Client: The target is an HPr domain-containing protein from unclassified Candidatus Omnitrophota.

Target sequence: MVEKKLVIKNKSGLHARPAAIFVQIANKYDCEITVRKGNQKVNGKSIMGIMMLAAEMGSKIVIVAEGDDAVQAVQELESLLLSDNLENFDGKKEKKI

Starting binder: PSPREKLIDILLWEKYLRKEYREFKGKGMSKEEMRVYLKIAREFREDREEAIEEVKEDEAANQ

This is the structural model for those sequences.
């Protein structure tokens, strides 16, 4: 079992597009993936689950993975959540650049 | 990714969301779950509409 505590860094939090990317990565791995925020637990492989956390920027979450590839899964998910790359996935241009 | 690749990805996500909706509905869907579903569906629809416009612009530029 692998457990990682982290803080959401992306400015818009886990709305549909960043949540989709998280779920896509989570589904690459065979391990069980659970995400917690406070007392809420959700299936890390379900986009509806992730969206129900309502994890905004600054939210403290815990990723819990259990299985043979759990370390790799947690590492990739942590990397995603600690970067601003989520904002760039849909190709948006800054409005005032 | 190209505009077409972005559009295809969004369409796959809309298909995936419909599968999750059917699973949640089969188990008895709460009002909160329905609200979350509708929010996700709206966001994907908006992304699809943007992606369609990007594909049109890209294909016009390649004519």
């Amino acid at each position: 079992m692998v457990e990682k505590k982290l803080v959401i860094k992306n400015k818009s939090g886990l709305h549909a597009r960043p949540a989709a990317i998280f779920v896509q990565i989570a589904n690459k791995y065979d391990c069980e993936i659970t995400v917690r925020k406070g007392n809420q637990k959700v299936n890390g492989k379900s986009i509806m689950g992730i969206m129900m956390l309502a994890a905004e920027m600054g939210s403290k979450i815990v990723i819990v993975a259990e299985g043979d590839d759990a370390v790799q899964a947690v590492q990739e998910l942590e990397s995603l959540l600690l970067s601003d790359n989520l904002e760039n996935f849909d190709g948006k241009k800054e409005k005032k650049i | 990714p190209s505009p077409r690749e972005k559009l295809i990805d969004i369409l796959l996500w809309e298909k995936y969301l419909r599968k999750e909706y059917r699973e949640f509905k089969g188990k008895g869907m709460s009002k909160e779950e329905m609200r979350v579903y509708l929010k996700i569906a709206r966001e994907f629809r908006e992304d699809r509409e943007e992606a369609i416009e990007e594909v049109k612009e890209d294909e016009a530029a390649n004519q």

Consultant: Every structure and binding outcome here comes from computation, not from experiment.

Client: The first round is W13→L + E43→N. In binder helix 1, W13 rests against target A20, V23, Q24 and I47; in helix 2, E43 hydrogen-bonds to the backbone of target A16. What happens?

Consultant: Predicted affinity is far lower than the starting design's, and no reliable pose emerges. Both side chains shrink, probably losing reach, but their effects can't be separated.

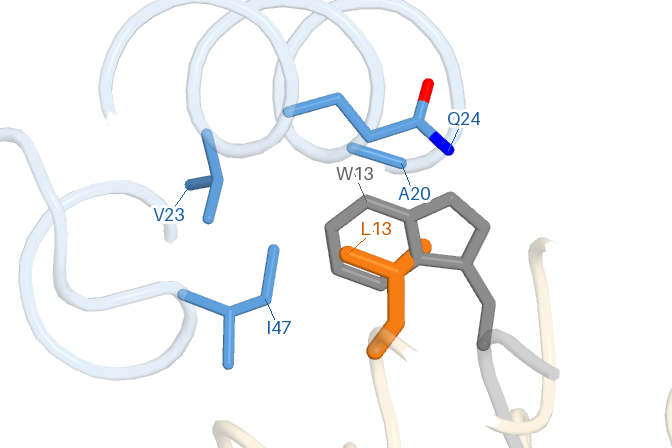
W13→L near target A20, V23, Q24 and I47, with the old side chain gray, the new one orange and target residues blue. Here and below, any dashes link polar atoms that lie close in one sampled model; the text counts only contacts that most of the models share.

Client: What about K6→H + Y16→I + Y37→W? In helix 1, K6 grazes target D90, while Y16 meets target V23 and I47 and hydrogen-bonds to the K45 backbone. Y37, in helix 2, touches target M48.

Consultant: The predicted effect is strongly negative, leaving the binder's placement uncertain. Reshaping two aromatic residues may spoil the hydrophobic fit.

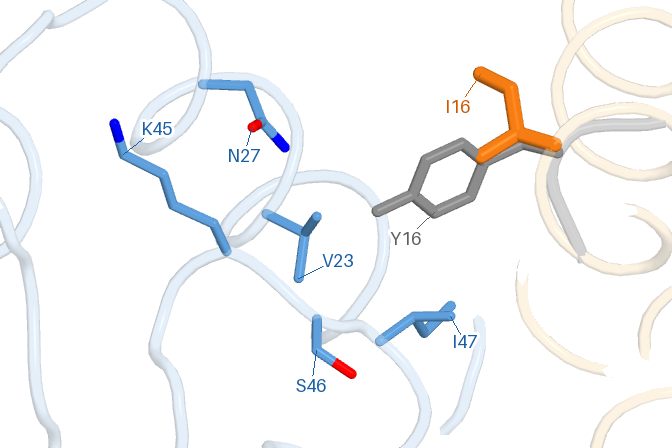
Y16→I overlaid on the earlier pose, near target V23, K45 and I47.

Client: And E20→I alone? This helix 1 glutamate hydrogen-bonds to target S46 and the backbone of I47 and M48.

Consultant: It is predicted to diminish binding sharply, with no dependable pose. A carboxylate suits exposed backbone amides at the start of a target helix, and isoleucine's inability to accept those bonds likely explains the loss.

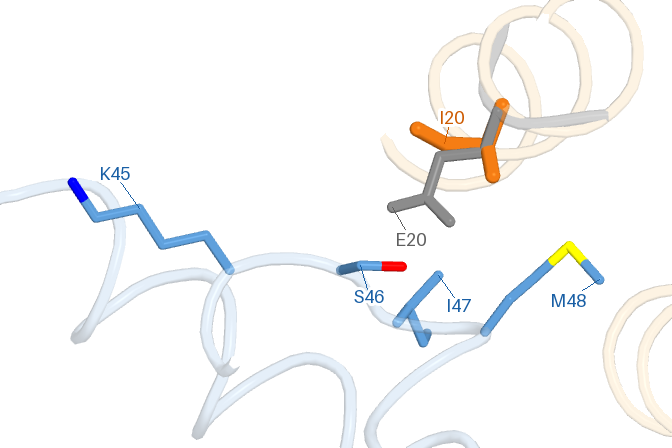
E20→I overlaid on the earlier pose, beside target S46, I47 and M48.

Client: How does K6→H + D47→Y fare? K6 lies by target D90, and D47, in helix 2, forms a salt bridge with target R17.

Consultant: Predicted affinity is lower, and the new contacts are uncertain. Losing the charge pair is a plausible cause, though histidine may contribute.

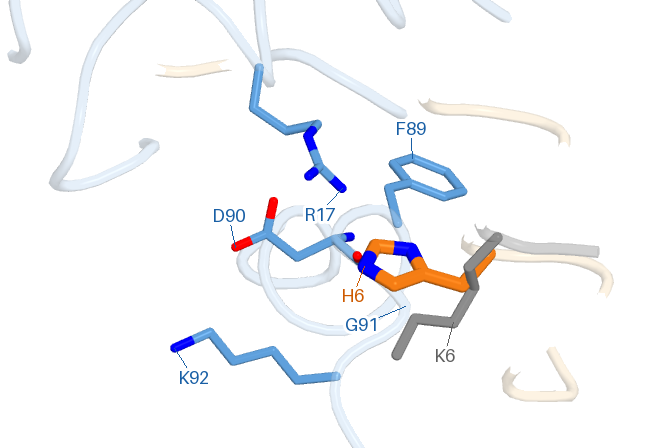
K6→H near target R17, F89 and D90.

Client: Next is Y16→T + I40→Y + E43→A. Y16 contacts target V23, K45 and I47, and E43 meets target A16. I40, in helix 2, sits against target I47, M48 and M51.

Consultant: Together they are predicted to diminish binding greatly, and no convincing complex forms. Tyrosine may crowd the hydrophobic patch while the other replacements remove hydrogen bonds.

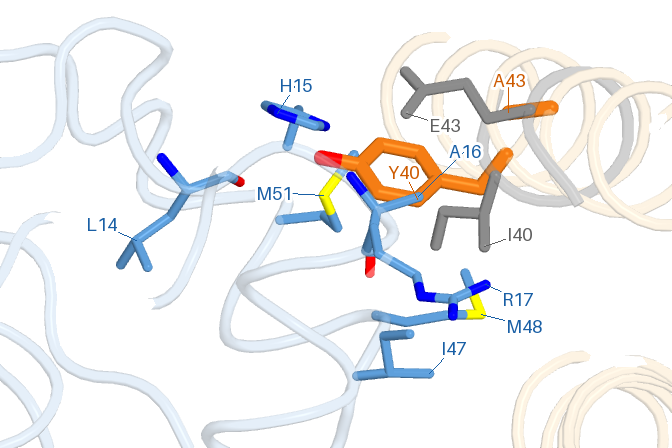
I40→Y + E43→A overlaid on the earlier pose, near target A16, I47, M48 and M51.

Client: What does K6→N do, given that the lysine only brushes target D90?

Consultant: It is predicted to boost binding, giving a new running best. N6 hydrogen-bonds to target R17, binder W13 gains a hydrogen bond to target Q24, and binder V36 loses target M51. A neutral amide probably suits the nearby arginine better than another positive charge does.

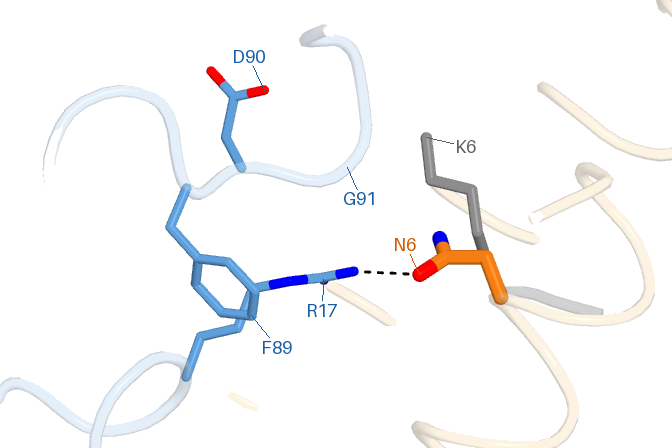
K6→N beside target R17 and D90.

Client: Building on N6, what about K39→Q + E43→R in helix 2? K39 leans on target M51, and E43 bonds to the backbone of target A16.

Consultant: Predicted affinity is much lower, without a trustworthy pose. Arginine cannot take over glutamate's role as a hydrogen-bond acceptor, which may matter, but that replacement isn't isolated.

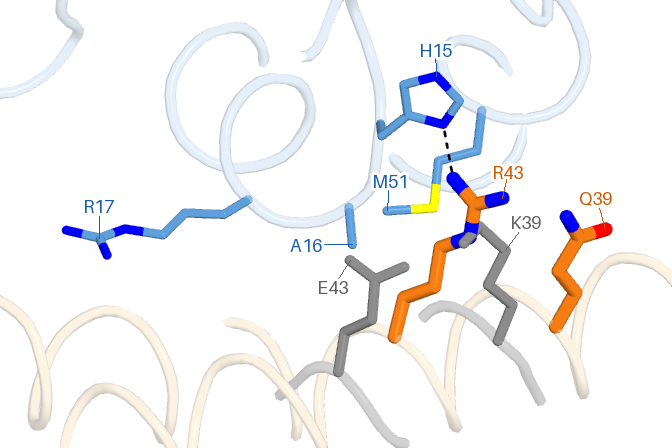
K39→Q + E43→R near target H15, A16, R17 and M51.

Client: And D47→Q, which neutralizes the salt-bridge partner of target R17?

Consultant: The predicted effect is negative. Q47 still touches R17, suggesting that the charge matters beyond mere contact. Binder W13 also shifts from target R17 and I21 toward V23 and I47, losing its hydrogen bond to Q24.

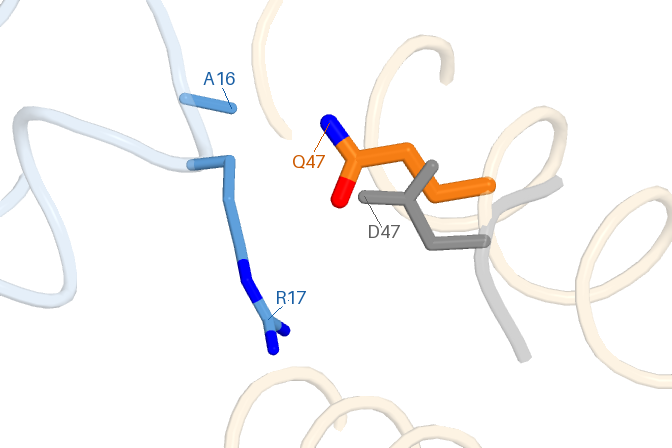
D47→Q beside target A16 and R17.

Client: Then comes I40→P + E43→D + E50→K, all in helix 2. I40 meets target I47, M48 and M51, E43 meets target A16, and E50 pairs with target K92.

Consultant: This round is predicted to diminish binding severely, leaving the pose unresolved. Proline may disrupt the helix, aspartate may fall short of A16, and lysine may repel K92.

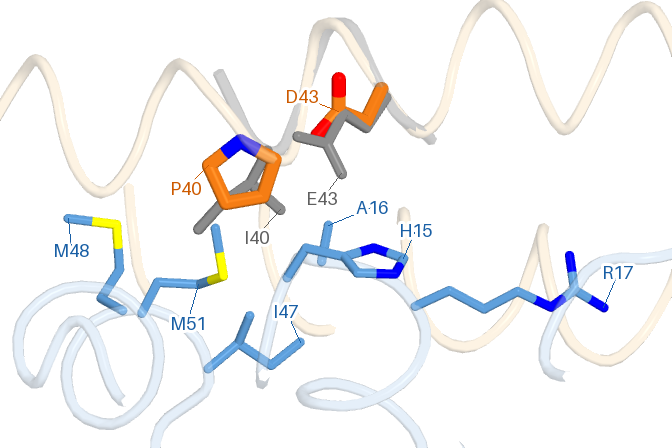
I40→P + E43→D overlaid on the earlier pose, near target A16, I47, M48 and M51.

Client: How about E33→F? That helix 2 glutamate lies against target M52.

Consultant: Predicted affinity is far lower. F33 reaches both target M48 and M52, so its own contacts don't explain the drop. Binder W13 again loses its bond to target Q24, though the connection is unclear.

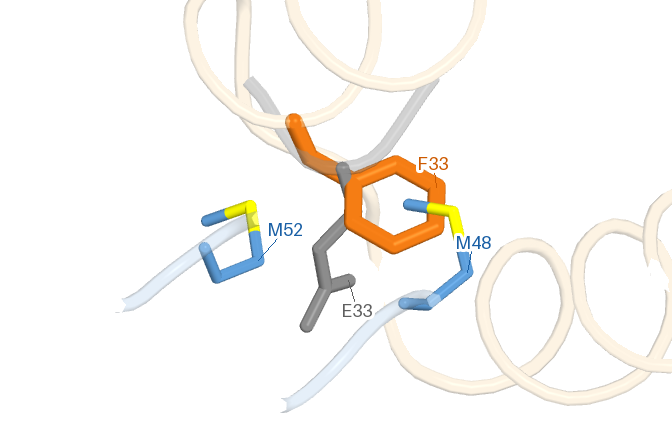
E33→F beside target M48 and M52.

Client: What follows from E20→N + I40→K + D47→P? E20 bonds to target S46 and the adjoining backbone, I40 touches target I47, M48 and M51, and D47 pairs with target R17.

Consultant: The predicted effect is heavily negative, and the binder finds no clear placement. A charge in the hydrophobic patch, a proline within a helix and a lost salt bridge could all contribute.

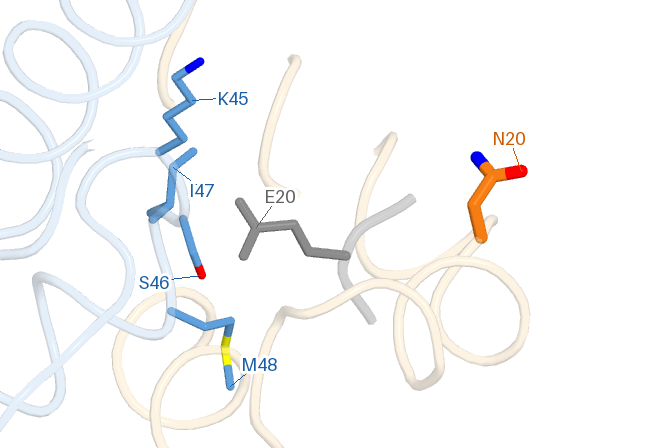
E20→N overlaid on the earlier pose, near target S46, I47 and M48.

Client: And Y37→W + D47→Q, where the old residues contact target M48 and R17, respectively?

Consultant: Predicted affinity is much lower, with no credible pose. D47→Q alone costs less, which suggests that the larger ring at position 37 fits poorly.

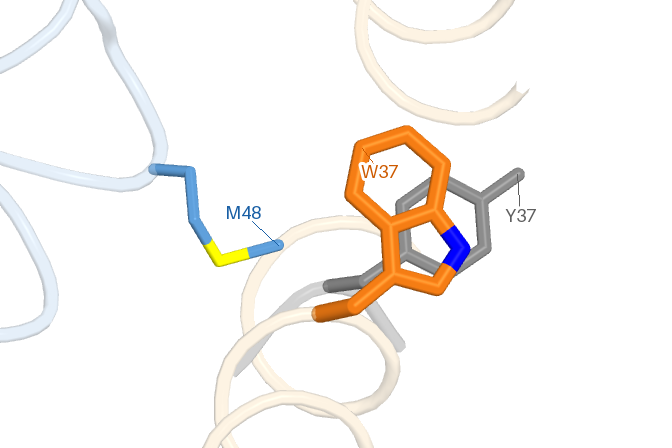
Y37→W beside target M48.

Client: What about I40→F by itself, at the position facing target I47, M48 and M51?

Consultant: It is predicted to diminish binding greatly, and the contacts can't be assigned reliably. Phenylalanine is still hydrophobic, so its size or shape is the likely problem.

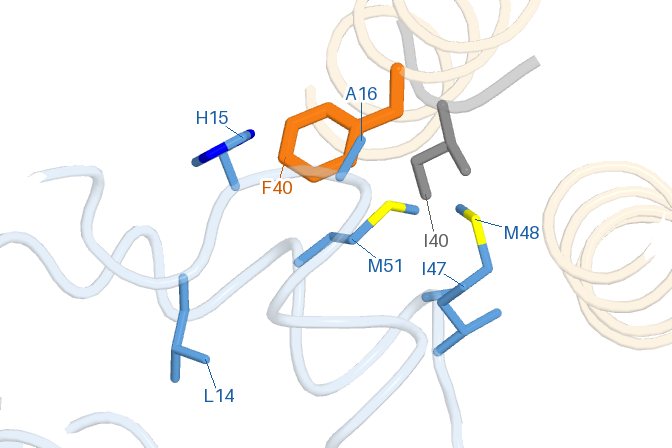
I40→F among target A16, I47, M48 and M51.

Client: Next is Y16→M + E32→K + V36→T. Y16 touches target V23 and I47 and bonds to the K45 backbone. In helix 2, E32 skims target M52, and V36 meets target M48 and M52.

Consultant: Predicted affinity is higher, so all three join N6 in the running best. M16 keeps target V23 and I47 without the hydrogen bond, K32 settles against target M52, and T36 contacts target M51 and M52. Flexible methionine and lysine chains may fit these nonpolar surfaces well, but no single replacement can take the credit.

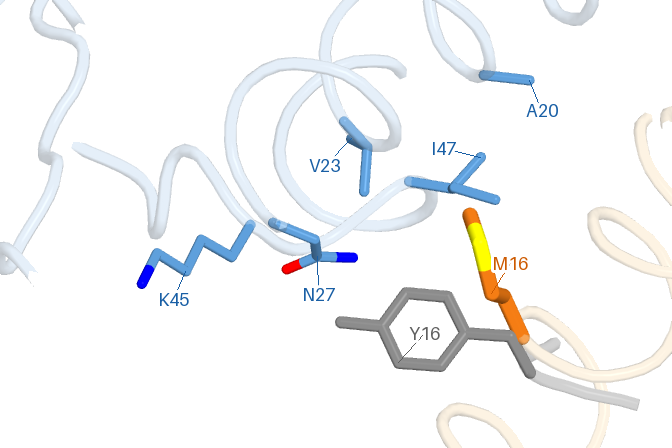
Y16→M near target V23, K45 and I47.

Client: How does P1→H + I40→A compare? P1, in the binder's terminal loop, has no lasting target contact, while I40 still meets target I47, M48 and M51.

Consultant: The predicted effect is strongly positive, and both enter the running best. H1 makes no persistent contact, and A40 touches only target M51. Elsewhere, binder F24 gains target M52, and binder E54 gains target K95. Alanine may let the helices seat more comfortably, consistent with the I40→F result, although it isn't tested apart from H1.

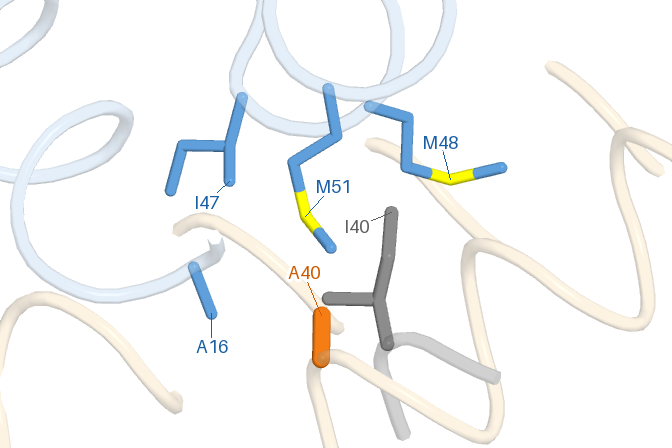
I40→A near target A16, I47, M48 and M51.

Client: From there, what about N6→W + A40→F? N6 hydrogen-bonds to target R17, and A40 touches target M51.

Consultant: The pair is predicted to diminish binding steeply. W6 spreads over target R17, F89, D90 and G91 without the hydrogen bond, and F40 meets target H15, A16 and M51. Binder L12, F24 and T36 lose target Q24, M52 and M48, respectively, so the added bulk may pry other parts of the interface apart.

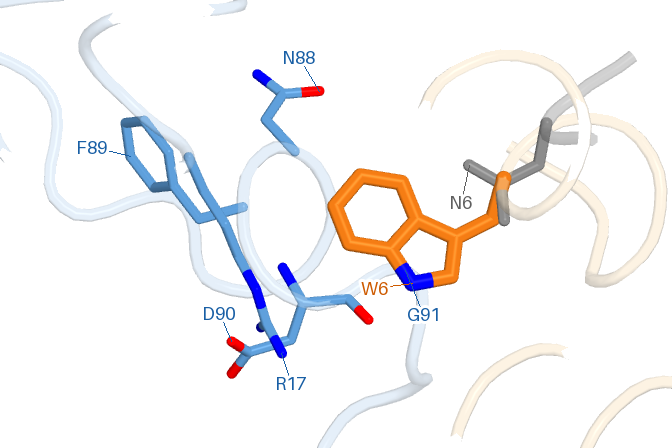
N6→W near target R17, F89, D90 and G91.

Client: And W13→I + E20→N + K39→V? W13 now covers target R17, A20 and I21 and bonds to Q24. E20 bonds to target S46 and the I47 and M48 backbone, and K39 touches target M51.

Consultant: Predicted affinity is far lower, and the pose moves. I13 contacts target A20 and F89, while V39 has no stable partner. N20 preserves the hydrogen bonds, so lost packing may be responsible, though losing glutamate's charge could matter too.

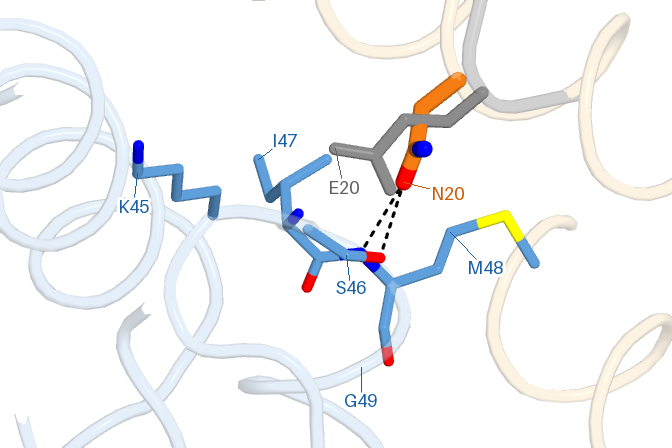
E20→N beside target S46, I47 and M48.

Client: What happens with L17→K + F24→V in helix 1? Both old residues touch target M48, and F24 also reaches target M52.

Consultant: The predicted effect is strongly negative, with no well-defined pose. Adding a charge and removing a ring probably strips away the nonpolar cover around M48.

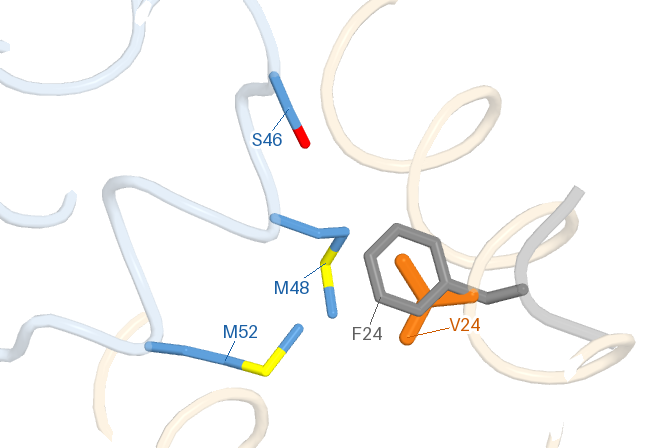
F24→V near target S46, M48 and M52.

Client: And E54→W, at a helix 2 residue resting against target K95?

Consultant: Predicted affinity is essentially unchanged, so the running best stays. W54 touches target G91 and K93 instead, apparently an even trade at the edge of the interface.

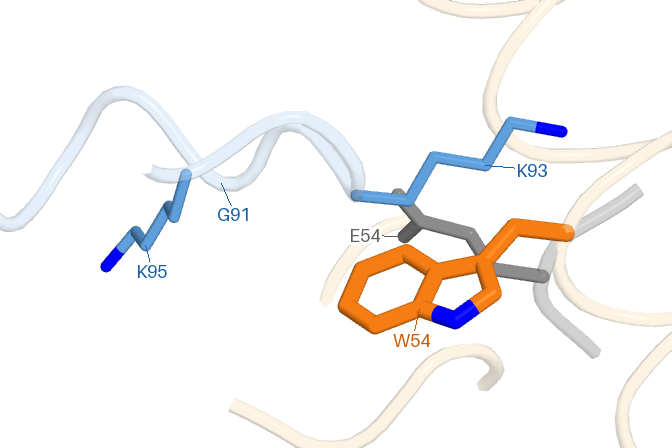
E54→W near target G91, K93 and K95.

Client: Which design comes out best overall?

Consultant: The one carrying P1→H + K6→N + Y16→M + E32→K + V36→T + I40→A. Its predicted affinity is far higher than the starting design's, and its interface is modelled with confidence.

Its sequence: HSPRENLIDILLWEKMLRKEYREFKGKGMSKKEMRTYLKAAREFREDREEAIEEVKEDEAANQ

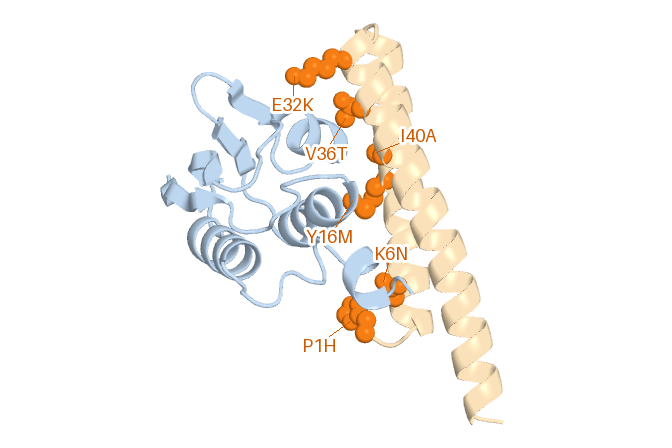
The whole final complex, with the target pale blue, the binder pale orange and side chains that differ from the start as orange spheres.

Client: So what does this target want from a binder?

Consultant: The predictions favor close, largely nonpolar packing around target I47, M48, M51 and M52, supplied by binder M16, L17, F24, T36, Y37 and F44, with K32, E33 and K39 alongside. Position 40 appears to suit a small side chain such as alanine. At position 13 they favor tryptophan, which covers target R17, A20 and I21 and hydrogen-bonds to Q24.

Around that core, they favor well-placed hydrogen-bond acceptors: binder E20 for target S46 and the I47 and M48 backbone, and binder E43 for target H15 and the A16 backbone. Target R17 is best served by a neutral amide at binder position 6 and an acid at 47, which also pairs with target K92.

They disfavor bulky rings at binder position 40, phenylalanine at 33, isoleucine at 20 and loss of the charge at 47. Helix prolines and smaller residues at 13 or 24 also look unfavorable, though that evidence comes only from combined replacements.